# Fitting a minibinder to an ADF-H domain

The binder covers a mostly helical patch of its target, along with neighbouring strand and loop residues. That target is an ADF-H domain-containing protein from Dikarya, and the binder is a helical miniprotein of 74 residues.

Target sequence: MSGLDAPEVAAAYDAVRSDKDETNWLLISYASAVGNKLSLTKTGTGGLSELVKELDDGQVQYGYVRVEYANDKESTRVKFVLVVWIGESTKVMRKARVSIESGDVKRQLAHHSIAVTTGDRGELDERDIVTRLRKAGGADYNGGRG

Starting binder: NYLEEIYRFALRRFGMSREQALRFFRREFRELKRHIRQEYSSPEASEEERRIYARIFREFEREFREFLREVRNQ

The two are predicted to dock like this:
């Protein structure tokens, strides 16, 4: 029983995806040190950098965040990023099960442009994430900086 | 060792014999190792993902070997 079918998870997911809701990230964490039950532990409105501050070096956590960036001079894009956070100090059995248990999270939060698996906050710098989002959509060739 | 704590919990909580618990944990750990190996060998994995899962695999194998050694010496 993963806990991902809880109504608050679906409600938070819908909120992050809505253009009309200020909520732009959610964080899913394991409910206890033992077992595989997941629960929604936090949401916020401060974007990727705020989500990153909530990540814990001792836990595996799953973040889902709305990222908005300029496409061209006159347009913006909205993309969604799934973060699979594997804190360096996490117990080995928890880390070892991420490949299995993250699949359920990816299916529950299915609408995302990229999924980033990391234990390094530096990998979650917004400029780098936007670069990856542009490449996923083909936008890097239209970047016009050169 | 975290794995030894889980093993002792299984013996007490579920009434498993030592042999039953060892067979169960060896099977579960073998399957889990196979799954991790598939992840870091996947052509779809990023270089960061490959490094993370490879590190996890080595850490898991080390702890599992230590677990087995300690159980055998009982």
């Amino acid at each position: 029983m993963s806990g991902l079918d809880a109504p608050e998870v679906a409600a938070a997911y819908d909120a992050v995806r809505s253009d009309k809701d200020e909520t732009n990230w959610l964080l899913i964490s394991y409910a206890s040190a033992v077992g595989n039950k997941l629960s929604l532990t936090k949401t916020g409105t401060g974007g990727l950098s705020e989500l990153v501050k909530e990540l814990d070096d001792g836990q595996v956590q799953y973040g889902y965040v709305r990222v908005e960036y300029a496409n061209d001079k006159e347009s913006t894009r909205v993309k969604f990023v799934l973060v699979v956070w594997i804190g360096e100090s996490t117990k080995v059995m928890r880390k070892a099960r991420v490949s299995i248990e993250s699949g359920d999270v990816k299916r529950q939060l299915a609408h995302h442009s990229i999924a980033v698996t990391t234990g390094d906050r530096g990998e979650l710098d917004e400029r780098d994430i936007v670069t990856r989002l542009r490449k996923a959509g083909g936008a890097d060739y239209n970047g016009g900086r050169g | 060792n975290y794995l030894e704590e889980i093993y002792r919990f299984a013996l007490r909580r579920f009434g498993m014999s030592r042999e039953q618990a060892l067979r169960f944990f060896r099977r579960e750990f073998r399957e889990l190792k196979r799954h991790i190996r598939q992840e870091y060998s996947s052509p779809e994995a990023s270089e960061e993902e490959r490094r993370i899962y490879a590190r996890i695999f080595r850490e898991f194998e080390r702890e599992f070997r230590e677990f087995l050694r300690e159980v055998r010496n009982q």

The target's helical stretch from V92 to I100 meets binder helices 2 and 3, with helix 1 joining in at M93. Helix 3 also reaches the target's strand residues I86, T117 and T118. Every structure and binding effect here is computed, and none is measured. Each round modifies the best design so far and is judged against it.

## Round 1: E49→Y

Consider E49→Y in the binder. Does it raise, lower or preserve binding? It lowers predicted binding sharply.

On helix 3, E49 lies against the target's T117 and hydrogen-bonds to it. A bulky ring may fit poorly there, but the variant cannot be placed reliably on the target, so its contacts are unknown.

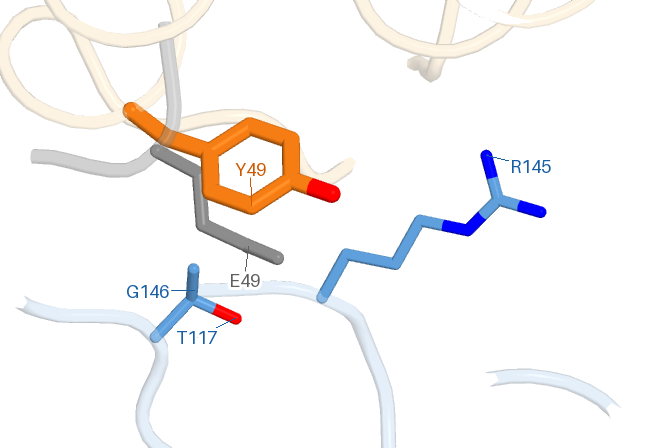
E49→Y is shown with the old side chain in gray, the new one in orange, and target residues T117, R145 and G146 in blue. Throughout, dashed lines are the polar contacts of just the one model drawn; the discussion ignores those that don't recur across predictions.

## Round 2: L32→H

How does L32→H alter recognition of the target? Predicted recognition becomes far worse.

L32, on helix 2, nestles among the target's M93, A96 and R97. Histidine leaves the binding arrangement uncertain, plausibly because a polar ring suits this largely nonpolar contact poorly.

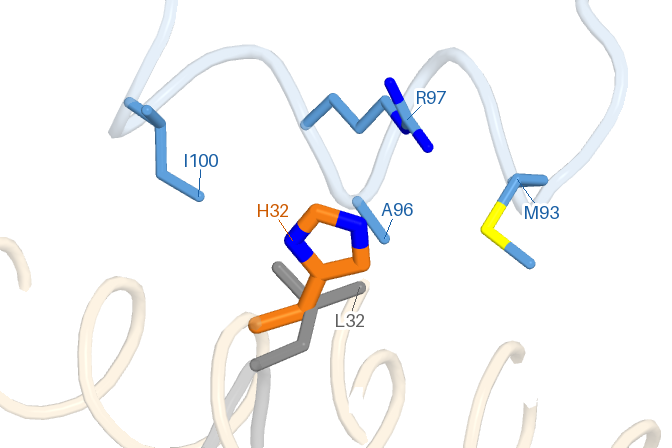
L32→H is shown with target residues M93, A96, R97 and I100.

## Round 3: I36→W

Does I36→W hurt or help binding? It is predicted to hurt.

I36 on helix 2 touches the target's A96. Alanine lets a partner helix come close, so tryptophan may lack room, though no dependable complex emerges to confirm this.

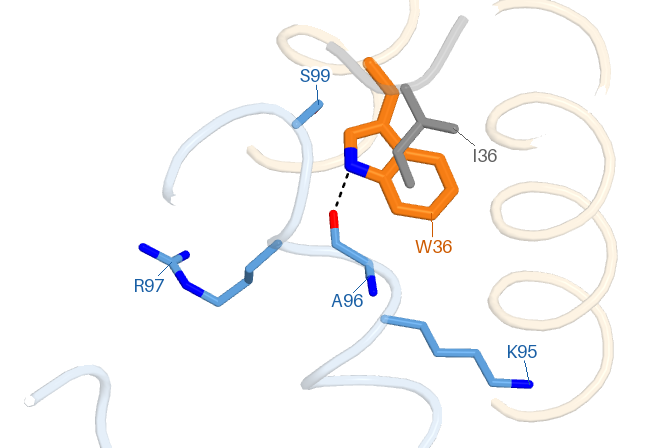
I36→W appears beside target residues K95, A96, R97 and S99.

## Round 4: E59→I

Does E59→I make this a better binder? No, the prediction is a much worse one.

E59 on helix 3 rests against the target's V92 and forms a salt bridge with K95. Isoleucine cannot pair with that positive charge, which may be why the variant has no clear placement.

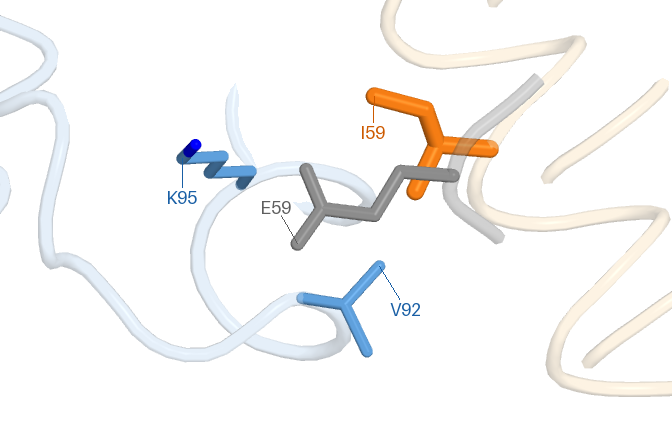
E59→I is drawn with target residues V92 and K95.

## Round 5: E39→M and F60→L

Is E39→M with F60→L an upgrade over the best design so far? Yes, it is a predicted upgrade, and both replacements are carried forward.

On helix 2, M39 keeps glutamate's contact with the target's S99. On helix 3, F60 touches the target's V92 and A96, whereas L60 here touches only V92. Removing a partly buried charge or easing crowding might help, but neither replacement is tested alone, so neither can take the credit.

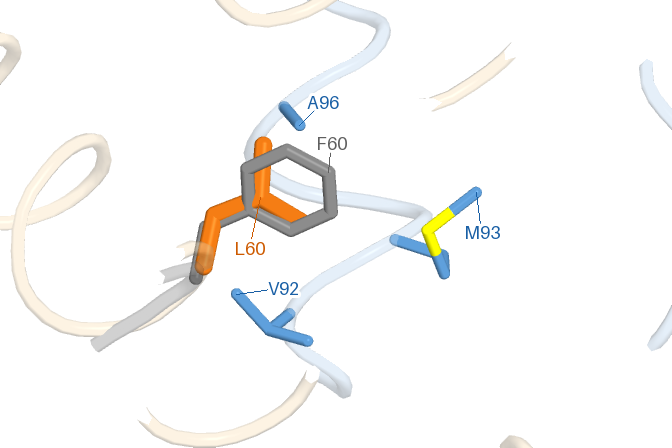
F60→L is shown with target residues V92, M93 and A96.

## Round 6: M39→W

Would the M39→W variant bind less well than the best design so far? Yes, it is expected to bind less well.

Tryptophan keeps the contact with the target's S99 and adds V98, but the binder's Y53 loses its own contact with S99. The ring may gain its place at a neighbour's expense.

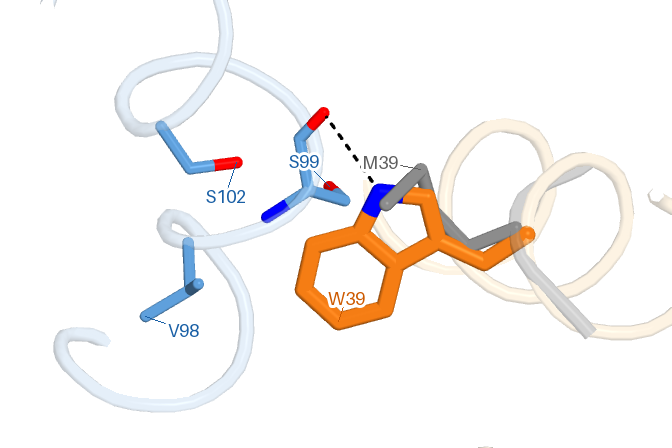
M39→W appears with target residues V98, S99 and S102.

## Round 7: I56→M

Consider I56→M. Does binding rise, fall or hold? Computed binding falls steeply.

I56 on helix 3 touches the target's I86, K95 and A96, and methionine misses I86. The binder's L32, I52 and Y53 also part from the target's R97, T118 and S99, respectively. Isoleucine's compact, branched shape seems to help seat the wider interface.

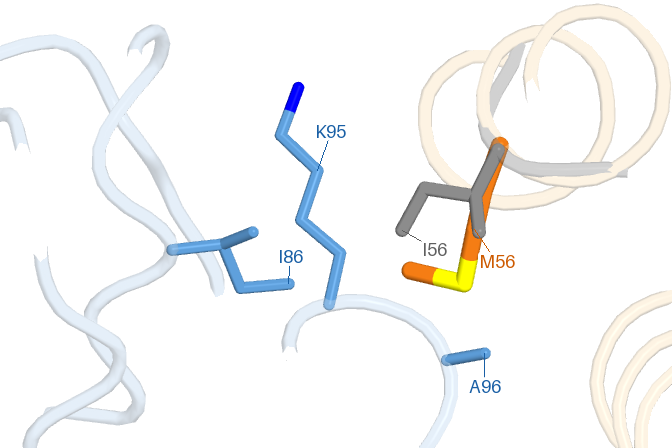
I56→M is drawn with target residues I86, K95 and A96.

## Round 8: E49→D and E59→R

How do E49→D and E59→R together alter recognition? Modelled recognition worsens greatly.

Aspartate shortens the side chain that reaches the target's T117, and arginine puts a positive charge where glutamate pairs with the target's K95. No trustworthy complex results, and either change could be responsible.

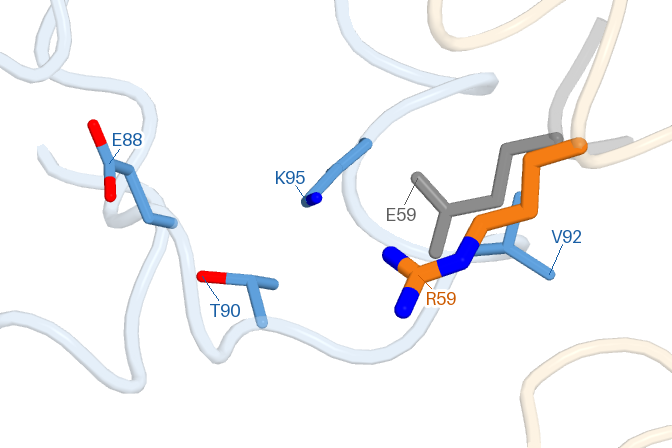
E59→R, with the variant laid onto the earlier design's pose, is shown near target residues E88, T90, V92 and K95.

## Round 9: E28→F and E63→I

Does pairing E28→F with E63→I hurt or help? It hurts predicted binding badly.

E28 on helix 2 only grazes the target's R97, while E63 on helix 3 leans on V92. The variant's placement is uncertain. Losing two acids near a target helix bearing lysine and arginine may be costly, but the contacts do not settle the cause.

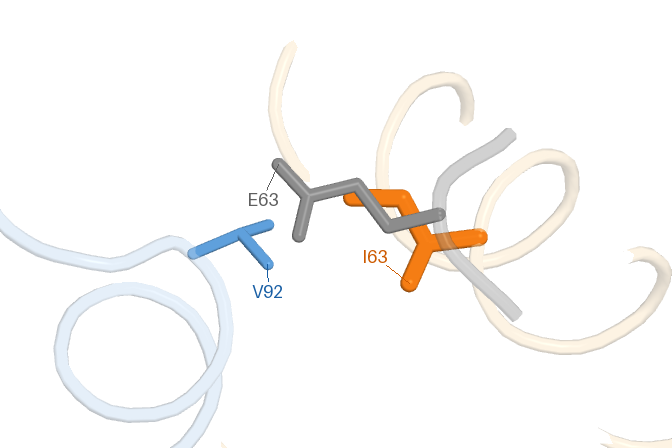
E63→I appears beside target residue V92.

## Round 10: E59→K

Does E59→K make the binder better? No, it is predicted to make it worse.

Lysine still touches the target's V92, but the salt bridge to K95 is gone. With the packing retained, this points to the negative charge as the useful feature of E59.

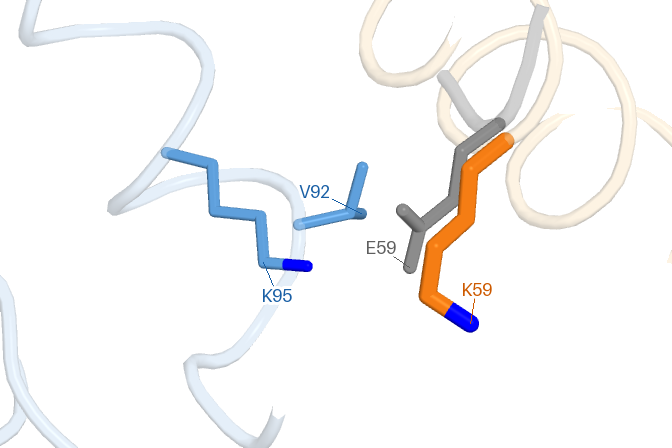
E59→K is shown with target residues V92 and K95.

## Round 11: L32→S

Is L32→S an upgrade for binding? No, it is a large predicted downgrade.

Where leucine fits against the target's M93, A96 and R97, serine merely brushes the first two. The binder's I52, Y53 and I56 also lose the target's T118, S99 and A96, respectively. Together with the histidine result, this suggests that position 32 needs nonpolar bulk.

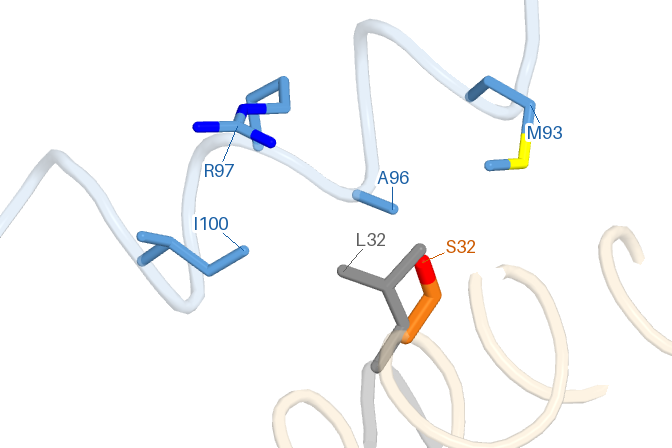
L32→S is drawn with target residues M93, A96, R97 and I100.

## Round 12: Y2→L and E48→R

Would a variant with Y2→L and E48→R bind less well? Yes, far less well, by prediction.

On helix 1, L2 keeps tyrosine's contact with the target's K91 and adds M93. On helix 3, R48 turns a like-charge encounter with the target's E123 into a salt bridge. However, it gives up the hydrogen bond to T118 and approaches the target's positive R132, and the binder's I52 loses T118 too. A new salt bridge does not guarantee a gain, although the blame cannot be assigned to either replacement.

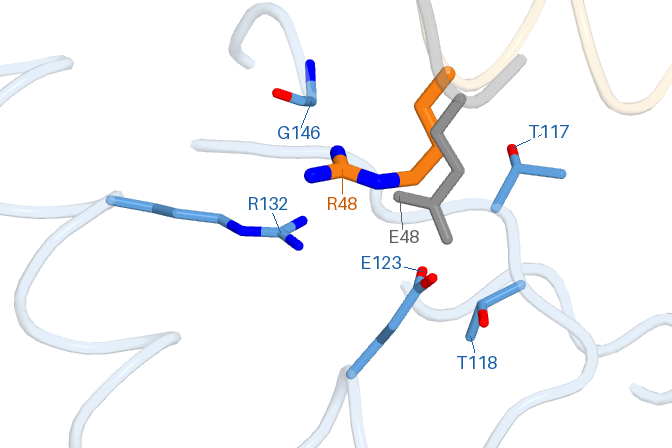
E48→R appears among target residues T117, T118, E123 and R132.

## Round 13: E49→N

Consider E49→N. Does it strengthen, weaken or preserve binding? It weakens predicted binding.

Glutamate touches and hydrogen-bonds to the target's T117, which the shorter, neutral asparagine hardly reaches. Length, charge or both may matter.

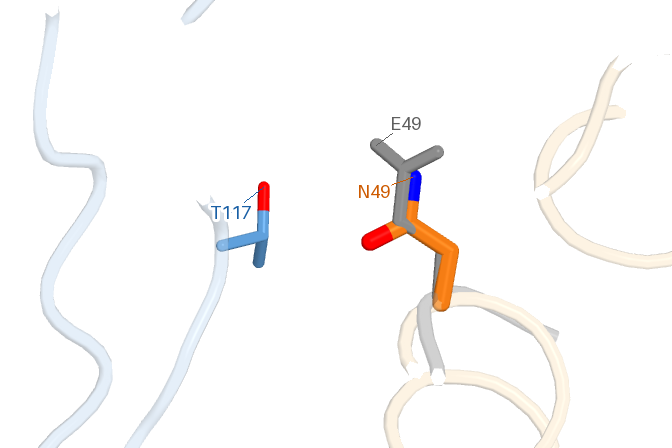
E49→N is shown beside target residue T117.

## Round 14: I56→W

How does I56→W change recognition of the target? Computed recognition deteriorates severely.

Isoleucine's place against the target's I86, K95 and A96 is probably too tight for tryptophan, and the variant finds no convincing fit. As with methionine, being hydrophobic does not appear to be enough.

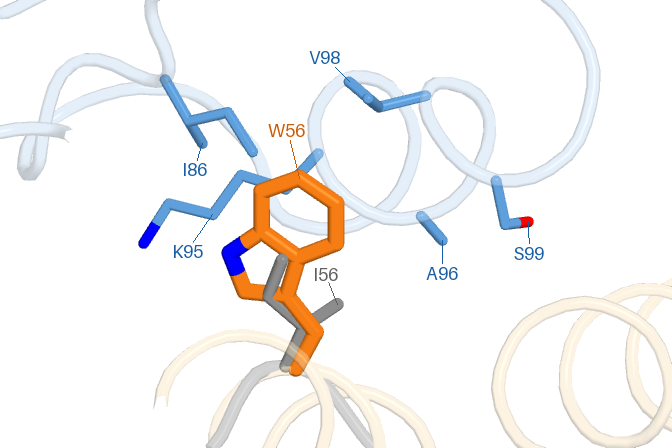
I56→W, with the variant laid onto the earlier design's pose, is drawn with target residues I86, K95, A96, V98 and S99.

## Round 15: F29→W and E59→R

Do F29→W and E59→R together hurt or help? They are predicted to hurt a great deal.

F29 on helix 2 has no consistent target contact in the best design so far, whereas E59 pairs with the target's K95. Charge reversal is a reasonable suspect given round 10, but the variant's contacts are unresolved and tryptophan may contribute.

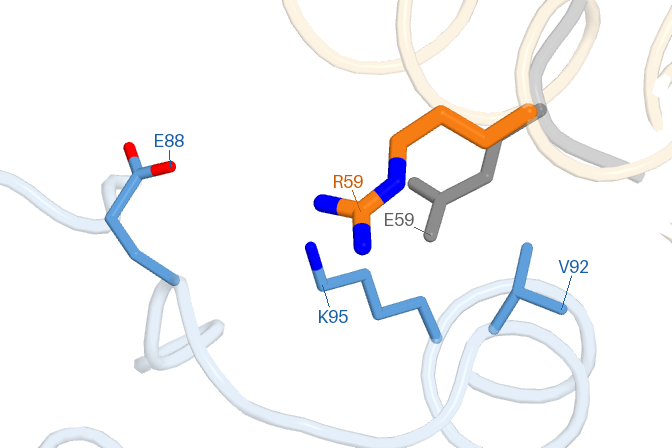
E59→R appears with target residues E88, V92 and K95.

## Round 16: Y53→W

Does Y53→W make this a better binder? Yes, it is predicted to, and the replacement is kept.

On helix 3, tryptophan meets the same target residues as tyrosine, V98 and S99. Its broader ring may cover them more fully, though the contacts alone do not explain the gain. The binder's E49 loses its hydrogen bond to the target's T117, so that bond appears dispensable here.

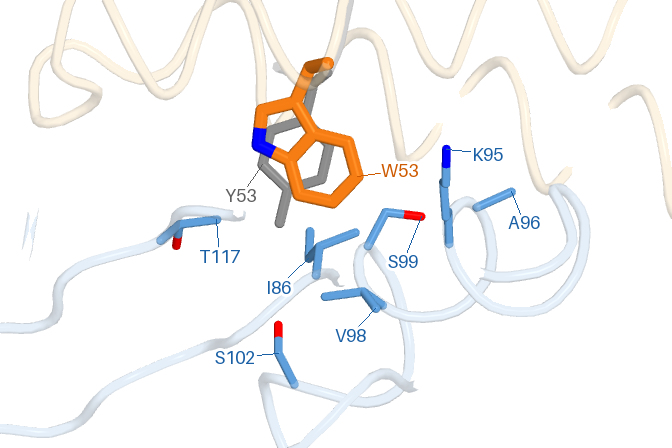
Y53→W is shown with target residues including V98, S99, S102 and T117.

## The resulting design

The best design overall carries E39→M, Y53→W and F60→L. It is predicted to bind far better than the starting binder, and its interface is modelled with confidence.

Final binder: NYLEEIYRFALRRFGMSREQALRFFRREFRELKRHIRQMYSSPEASEEERRIWARIFRELEREFREFLREVRNQ

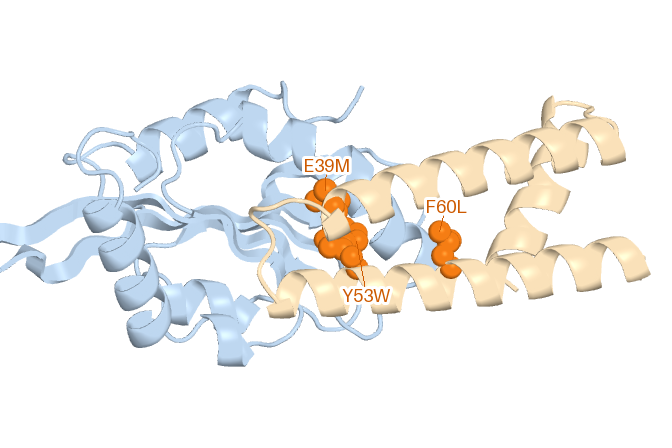
The whole final complex shows the target in pale blue and the binder in pale orange, with side chains that differ from the start as orange spheres.

## What this target wants from a binder

The predictions favor a closely fitted nonpolar centre around the target's A96. Binder L32 covers the target's M93, A96 and R97, binder I56 spans its I86, K95 and A96, and binder I36 adds a contact with A96. Leucine is preferred to polar residues at 32, and isoleucine to the alternatives tried at 36 and 56.

Near the target's V98 and S99, they favor tryptophan at binder position 53, although the same ring is disfavored at 36, 39 and 56. Binder M39 and L60 are supported as a pair, with L60 touching the target's V92 and A96 in the final complex.

Around this centre, they favor glutamate at binder position 59, paired with the target's K95, and at 49, against its T117. The changes to avoid are removing or reversing the charge at 59, putting a shorter or aromatic side chain at 49, and gaining one contact while pulling neighbouring residues off the target.